The target is a LytTR family transcriptional regulator from Bacteroidota, possibly a single domain of it.

Target sequence: MPQSIVLHTISETHIVRVQDIIYCKGDGPYTFFNLVNGKHLLVSKPLKHYEEILAAPWFLRTHQSYLVNKNYVEKIARSEYLVLKNNEEIPVSSRRKNYILNALAAL

Starting nanobody, numbered sequentially along the chain: DVQLQESGGGLVQAGGSLRLSCAASGSILSLEMVGWWRQAPGKEREFVARIIIGRDIKLADSVKGRFTISIDSAENTLALQMNRLKPEDTAVYYCFALRGRSYWGQGTQVTVSS

Modelled complex:
């Protein structure tokens, strides 16, 4: 897995350290990157593209629309959503509950 | 840094229409995305509609066929035309913009009476 990735937004090209990615949210052909320090980037590539680049062990596909960096997970609530260190709540799909619980237990 | 100001909210009877506007401090066409989210009392903020600049428009399923999102480039405003309003549309409506960071307006109240 690379230490940095290149993200092309409509206005700029960003070189982003993988450790600075909190989570990604998919929206059809687009992916929103939520980064540290309040940065948010929009790229015209689907979430699956980034799931392949940012594969395990550090990122979990918790939901069809979410790819989450394990290092920013604070807790899992009622096995239905993750609470991140920035207090954001990320859904965990019912099909993925056991996979996510096992991946978090291995930390 | 983008400043956003909503207007056009108010009280309307079910079946009626409202048009929301959002003025931006810089050129809307230079942004990456603009849109509308809403929040009813006691509920999470939810997506309503967005424009990815130069690309496409998406509306939430609950408002498709009733709401239209558009940009008036001459006035530099984002609009939400809301038709056939239902009591379930009652919420504070927030203008949203994205350019490296997320920017939110302060919101405008829409109340749909039955």
């Amino acid at each position: 897995m690379p230490q940095s990735i290149v993200l092309h937004t409509i206005s700029e090209t960003h070189i982003v350290r993988v450790q600075d990615i909190i989570y990604c949210k998919g929206d059809g052909p687009y992916t929103f990157f939520n980064l540290v320090n309040g940065k948010h980037l929009l790229v015209s590539k689907p979430l699956k593209h980034y799931e392949e680049i940012l594969a395990a062990p550090w990122f979990l596909r918790t939901h069809q629309s979410y790819l989450v960096n394990k290092n920013y997970v604070e807790k899992i609530a009622r096995s239905e959503y993750l609470v991140l260190k920035n207090n954001e709540e990320i859904p965990v799909s019912s099909r993925r509950k056991n996979y996510i619980l096992n991946a978090l237990a291995a930390l | 840094d983008v400043q956003l100001q909503e207007s056009g909210g108010g009280l309307v009877q079910a079946g009626g229409s409202l048009r929301l506007s959002c003025a931006a401090s810089g050129s809307i066409l230079s942004l990456e995305m603009v849109g509308w989210w809403r929040q009813a009392p006691g509920k999470e903020r939810e997506f309503v509609a967005r424009i990815i600049i130069g690309r496409d428009i998406k509306l939430a399923d609950s408002v498709k066929g009733r709401f239209t999102i558009s940009i008036d480039s001459a006035e530099n405003t984002l609009a939400l035309q809301m038709n056939r309003l239902k009591p379930e549309d009652t919420a504070v409506y927030y203008c949203f913009a994205l350019r490296g960071r997320s920017y939110w307006g302060q919101g405008t109240q829409v109340t749909v009476s039955s």

Every structure here is computed, and every gain, loss or lack of change is a prediction rather than a measurement.

## Candidate 1

Q: What does S102K, in the binder's CDR3, do to the starting design?

A: Predicted binding is improved. Ser102 hydrogen-bonds to target His40, whereas Lys102 packs against it. The longer side chain may offer enough contact surface to outweigh the lost bond. This candidate becomes the parent, the design on which further mutations are made.

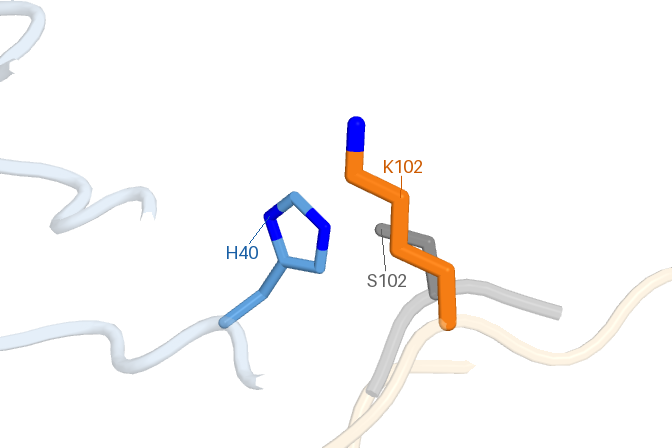
S102K beside target His40, with the old side chain gray, the new one orange and the target blue. Here and below, any dashes link polar atoms that lie close in one sampled model; the description keeps to bonds found in a majority of the models.

## Candidate 2

Q: How does I52V/R55T/L98I, spanning CDR2 and CDR3, compare with the parent?

A: Predicted binding is much weaker, and no reliable complex emerges. In the parent, Ile52 packs against target Tyr30 and Leu42, and Leu98 against target Phe32, His40 and Leu42, while Arg55 only grazes the target. Shortening one hydrophobic side chain and moving the branch of another may spoil the fit, but the effects cannot be separated.

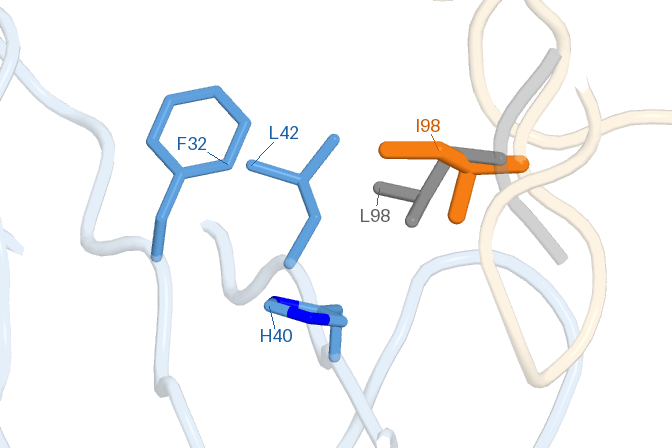
L98I laid onto the parent's pose, near target Phe32, His40 and Leu42.

## Candidate 3

Q: What follows from R50Y in CDR2?

A: It is predicted to be very damaging. Arg50 forms a salt bridge with Asp27 on a target strand. Tyr50 still hydrogen-bonds to that carboxylate but carries no charge, which suggests that the charge pairing matters. The parent keeps Arg50.

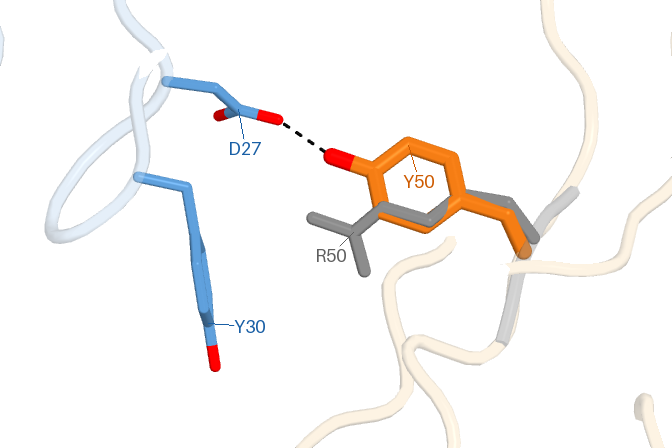
R50Y with target Asp27 and Tyr30.

## Candidate 4

Q: What is the effect of E32M/L98F/K102P, in CDR1 and CDR3?

A: The combination is expected to hurt badly, and the binder cannot be placed with confidence. The parent's Glu32 hydrogen-bonds to Thr9 and Ser11 in a target loop, a role methionine is poorly equipped for. Phenylalanine adds bulk where Leu98 packs, and proline replaces the lysine lying against target His40. Any of these could be responsible.

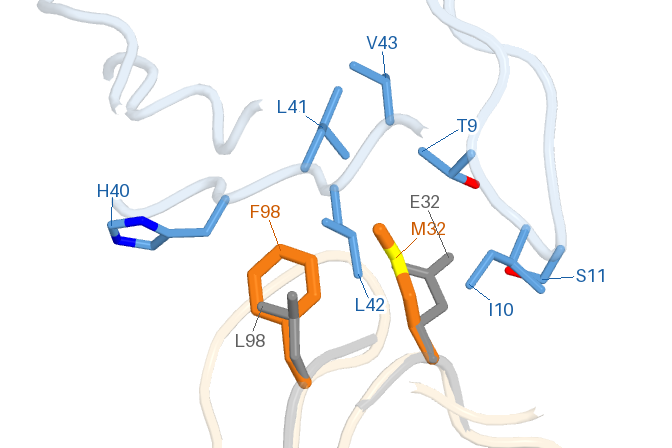
L98F and E32M laid onto the parent's pose, near target Thr9 to Ser11 and His40 to Val43.

## Candidate 5

Q: And E32F/L98F/K102D, at the same positions?

A: Predicted binding is again sharply reduced, with no trustworthy pose. Like the previous candidate, this one removes the carboxylate that bonds to target Thr9 and Ser11 and enlarges Leu98. Those shared changes are plausible causes, so the result says little about Asp102 itself.

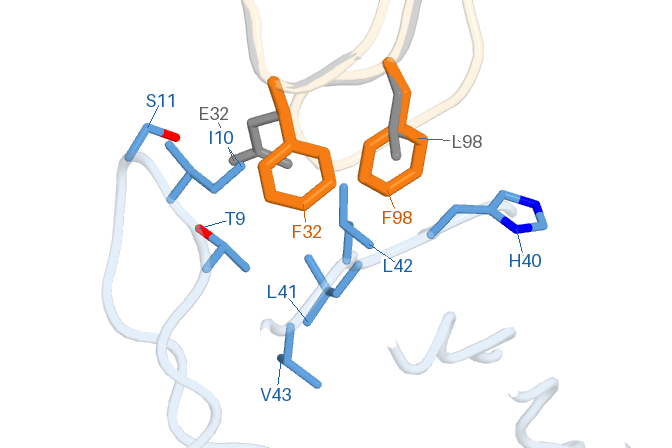
E32F and L98F laid onto the parent's pose, near target Thr9 to Ser11 and His40 to Val43.

## Candidate 6

Q: How does the binder fare with I53A in CDR2 and R99D/K102D in CDR3?

A: Predicted binding is stronger. Asp102 packs against target His40 as lysine did and adds a hydrogen bond, a natural pairing of carboxylate and imidazole. Ala53, like the isoleucine before it, only brushes target Ile10. Asp99 lightly touches target Ser11, where Arg99 had no lasting contact. The new bond is an appealing explanation, though it is not tested alone. All three mutations pass into the new parent.

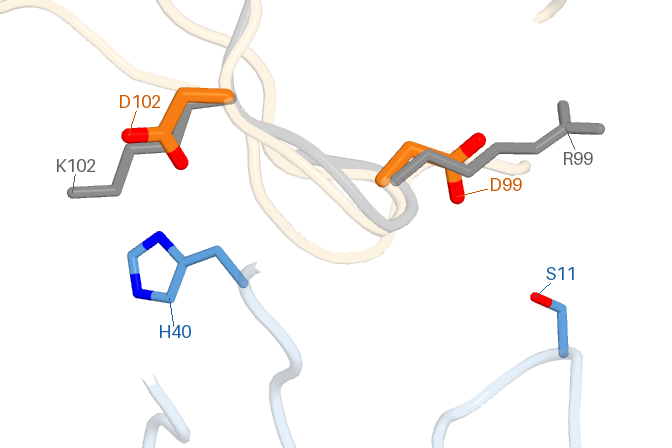
K102D and R99D with target His40 and Ser11.

## Candidate 7

Q: What happens with E32L/R50K, in CDR1 and CDR2?

A: The pair is predicted to impair binding severely, leaving the pose uncertain. In this parent, Glu32 hydrogen-bonds to target Thr9 and packs against Thr9 and Ile10, and leucine cannot supply that bond. Lysine keeps the charge of Arg50 but may meet target Asp27 less well with its shorter reach. Either change could account for the loss.

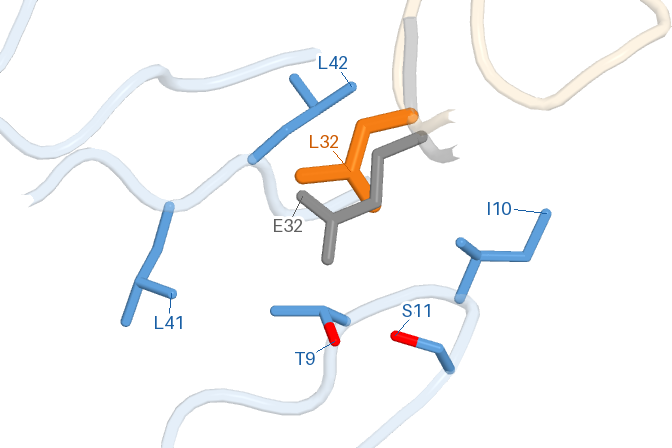
E32L with target Thr9, Ile10, Ser11, Leu41 and Leu42.

## Candidate 8

Q: What does E32Y/I52P/G100S, with a mutation in each CDR, do?

A: Predicted binding is far weaker, and no dependable arrangement is found. Tyrosine puts a large ring where Glu32 meets the target loop, and proline replaces the isoleucine resting on target Tyr30 and Leu42. Gly100 makes a backbone-to-backbone hydrogen bond with target His40. Serine has the same backbone groups but may not adopt the same shape. The blame cannot be apportioned.

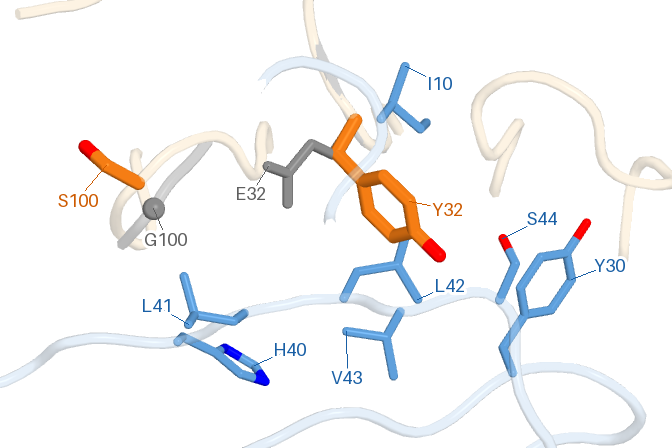
E32Y and G100S laid onto the parent's pose, near target Ile10, Tyr30 and His40 to Ser44.

## Candidate 9

Q: What comes of R101I/D102E in CDR3?

A: It is expected to hurt considerably. Arg101 skims target Asn37, Gly38 and His40, and Ile101 makes similarly faint contact with Gly38, Lys39 and His40. Glu102 still packs against His40 but loses the hydrogen bond, perhaps because its extra methylene misplaces the carboxylate. Binder Glu32 also stops packing against target Thr9, so the disturbance reaches beyond the mutated loop.

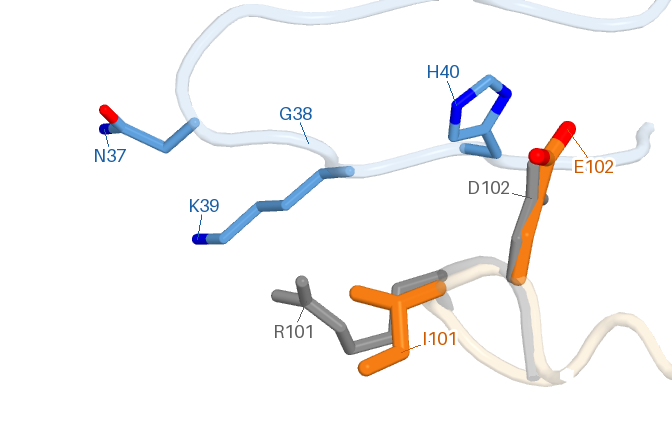
R101I and D102E with target Asn37, Gly38, Lys39 and His40.

## Candidate 10

Q: How does I52Y/D56H/G100P, in CDR2 and CDR3, turn out?

A: It is predicted to be highly damaging, with no convincing pose. The parent's Ile52 and Asp56 both pack against target Tyr30, and Asp56 also hydrogen-bonds to it, so two new rings could crowd this spot. Proline lacks an amide hydrogen and restricts the backbone, which may disrupt the pairing of residue 100 with target His40.

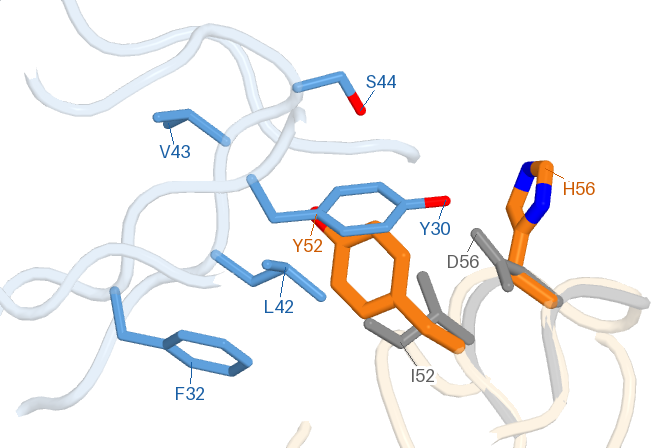
I52Y and D56H laid onto the parent's pose, near target Tyr30, Phe32 and Leu42 to Ser44.

## Candidate 11

Q: What is the result of E32D in CDR1 together with D99R in CDR3?

A: These mutations are predicted to be advantageous. In place of the glutamate's bond to target Thr9, Asp32 hydrogen-bonds to the backbone of target Ile10 and Ser11 and to the Ser11 side chain, while packing against Ile10 and Leu42. The shorter acid seems to fit the loop more closely. The restored Arg99 packs against Ser11, which Asp99 only grazed, so it may share the credit. This candidate becomes the parent.

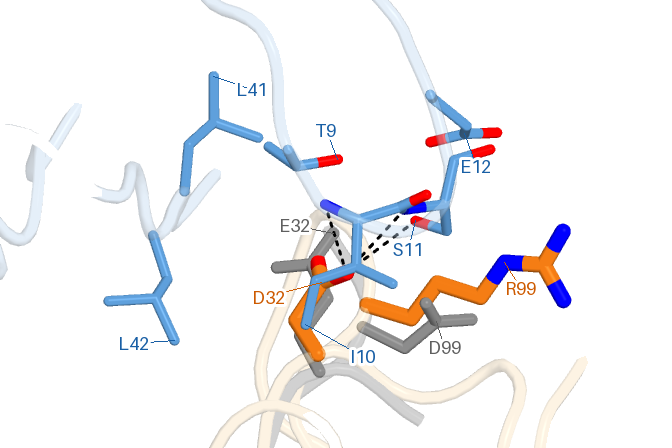
E32D and D99R with target Thr9 to Glu12, Leu41 and Leu42.

## Candidate 12

Q: What does I52M/R99T/D102H, in CDR2 and CDR3, bring?

A: Predicted binding is greatly reduced. Met52 keeps the contacts with target Tyr30 and Leu42 and reaches Phe32 too, and binder Arg101 gains a hydrogen bond to the backbone of target Asn37. However, Thr99 scarcely reaches target Ser11, and His102 packs against His40 without bonding to it. Binder Asp32 loses its bonds to Ser11, and Ala53 its packing on target Ile10. The added contacts apparently cannot offset these losses.

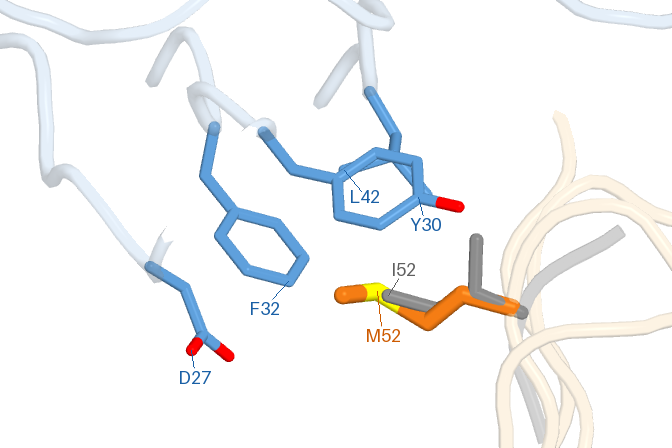
I52M with target Asp27, Tyr30, Phe32 and Leu42.

## Candidate 13

Q: What is the effect of S30E in CDR1?

A: Predicted binding is essentially unchanged. Serine and glutamate alike make only glancing contact with target Ser11, so the added charge probably sits at the rim with little to engage. The parent retains Ser30.

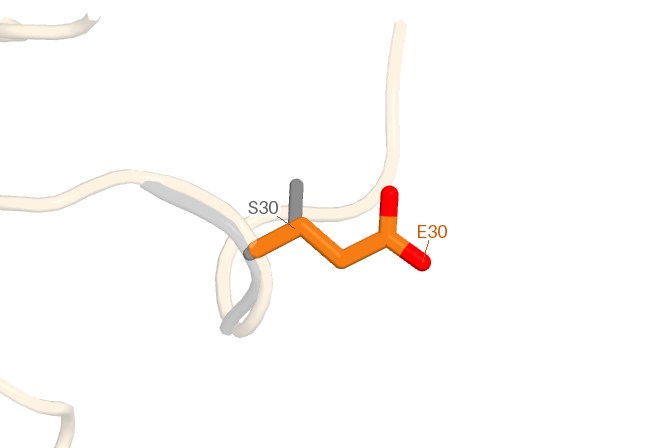
S30E, with no target residue close enough to be drawn.

## Candidate 14

Q: How does D32Y in CDR1 compare with the parent?

A: It is predicted to impair binding drastically, and the binder has no reliable placement. Here the loss can be assigned to position 32 alone. A bulky phenol probably cannot fit where the compact carboxylate bonds to target Ile10 and Ser11. This agrees with the earlier candidates carrying uncharged residues here.

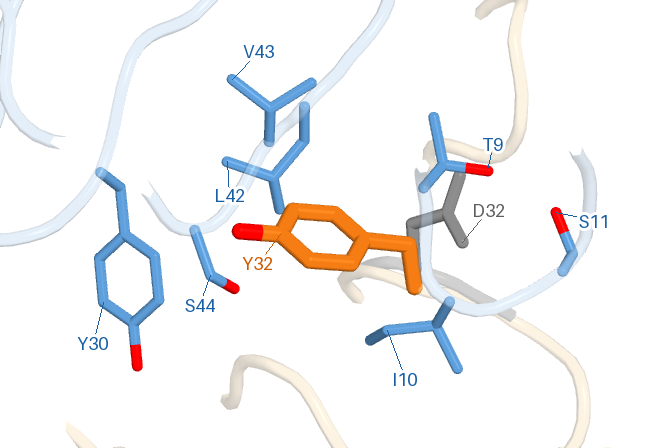
D32Y laid onto the parent's pose, near target Thr9 to Ser11, Tyr30 and Leu42 to Ser44.

## Candidate 15

Q: What happens with M33W in CDR1?

A: Predicted binding is weaker. Met33 packs against target Phe32, and Trp33 touches both Phe32 and Leu42. The contacts alone do not explain the decline, though a rigid indole may fit less comfortably than flexible methionine. Met33 stays.

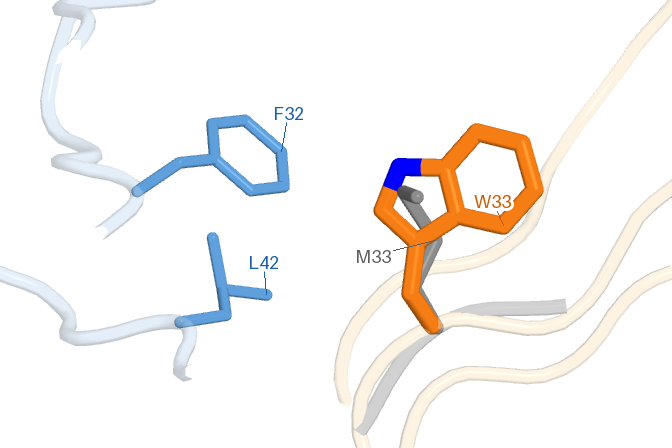
M33W with target Phe32 and Leu42.

## Candidate 16

Q: What does S30Y/L98P, in CDR1 and CDR3, do?

A: The pair is expected to hurt greatly, and no credible complex results. Ser30 is peripheral and tolerates glutamate, whereas Leu98 packs against target Phe32 and His40. Proline is therefore the likelier cause, since it shortens that side chain and constrains CDR3, although the tyrosine may contribute.

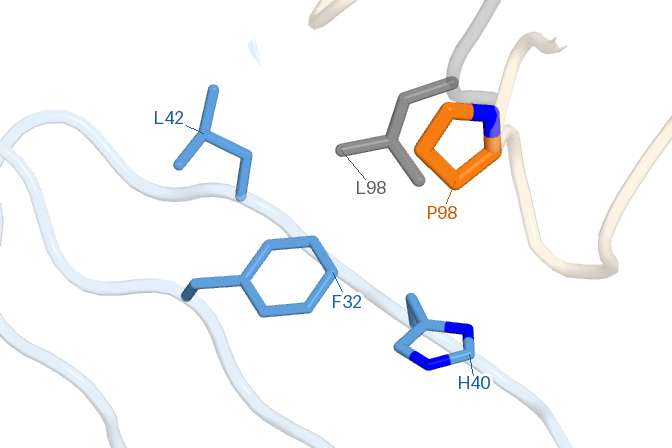
L98P laid onto the parent's pose, near target Phe32, His40 and Leu42.

## What the predictions favor

The best design is candidate 11, which differs from the start by E32D/I53A/S102D. Its interface is modelled with confidence, and its predicted binding is much stronger than that of the starting nanobody.

Final sequence: DVQLQESGGGLVQAGGSLRLSCAASGSILSLDMVGWWRQAPGKEREFVARIIAGRDIKLADSVKGRFTISIDSAENTLALQMNRLKPEDTAVYYCFALRGRDYWGQGTQVTVSS

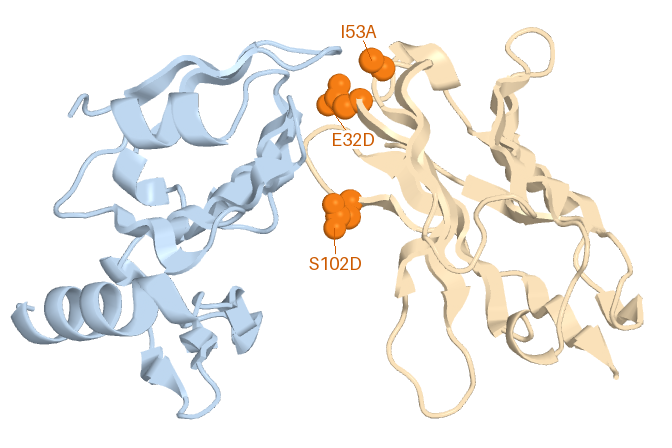
The final complex, with the target pale blue, the binder pale orange and the side chains that differ from the start as orange spheres.

The predictions favor a binder that surrounds the target's hydrophobic Tyr30, Phe32 and Leu42 with well-placed polar contacts. Binder Met33, Ile52 and Leu98 cover that patch with medium-sized, nonaromatic side chains, and Asp56 bonds to target Tyr30. Target Asp27 calls for positive charge, supplied by binder Arg50 and Lys58.

The target loop at Ile10 and Ser11 is best served by a short acid at binder position 32, with Ala53 and Arg99 packing alongside. Target His40 pairs with the backbone of binder Gly100, and the best design adds Asp102, which both packs against it and bonds to it. Binder position 30 has room for some variation.

The clearest things to avoid are tyrosine at binder positions 32 and 50 and tryptophan at 33, each predicted to weaken binding on its own. Replacing Ile52, Leu98 or Gly100, or introducing proline at the interface, also looks risky, though that evidence comes only from combined mutations. Throughout, the models favor a close fit and matched hydrogen bonds over added bulk.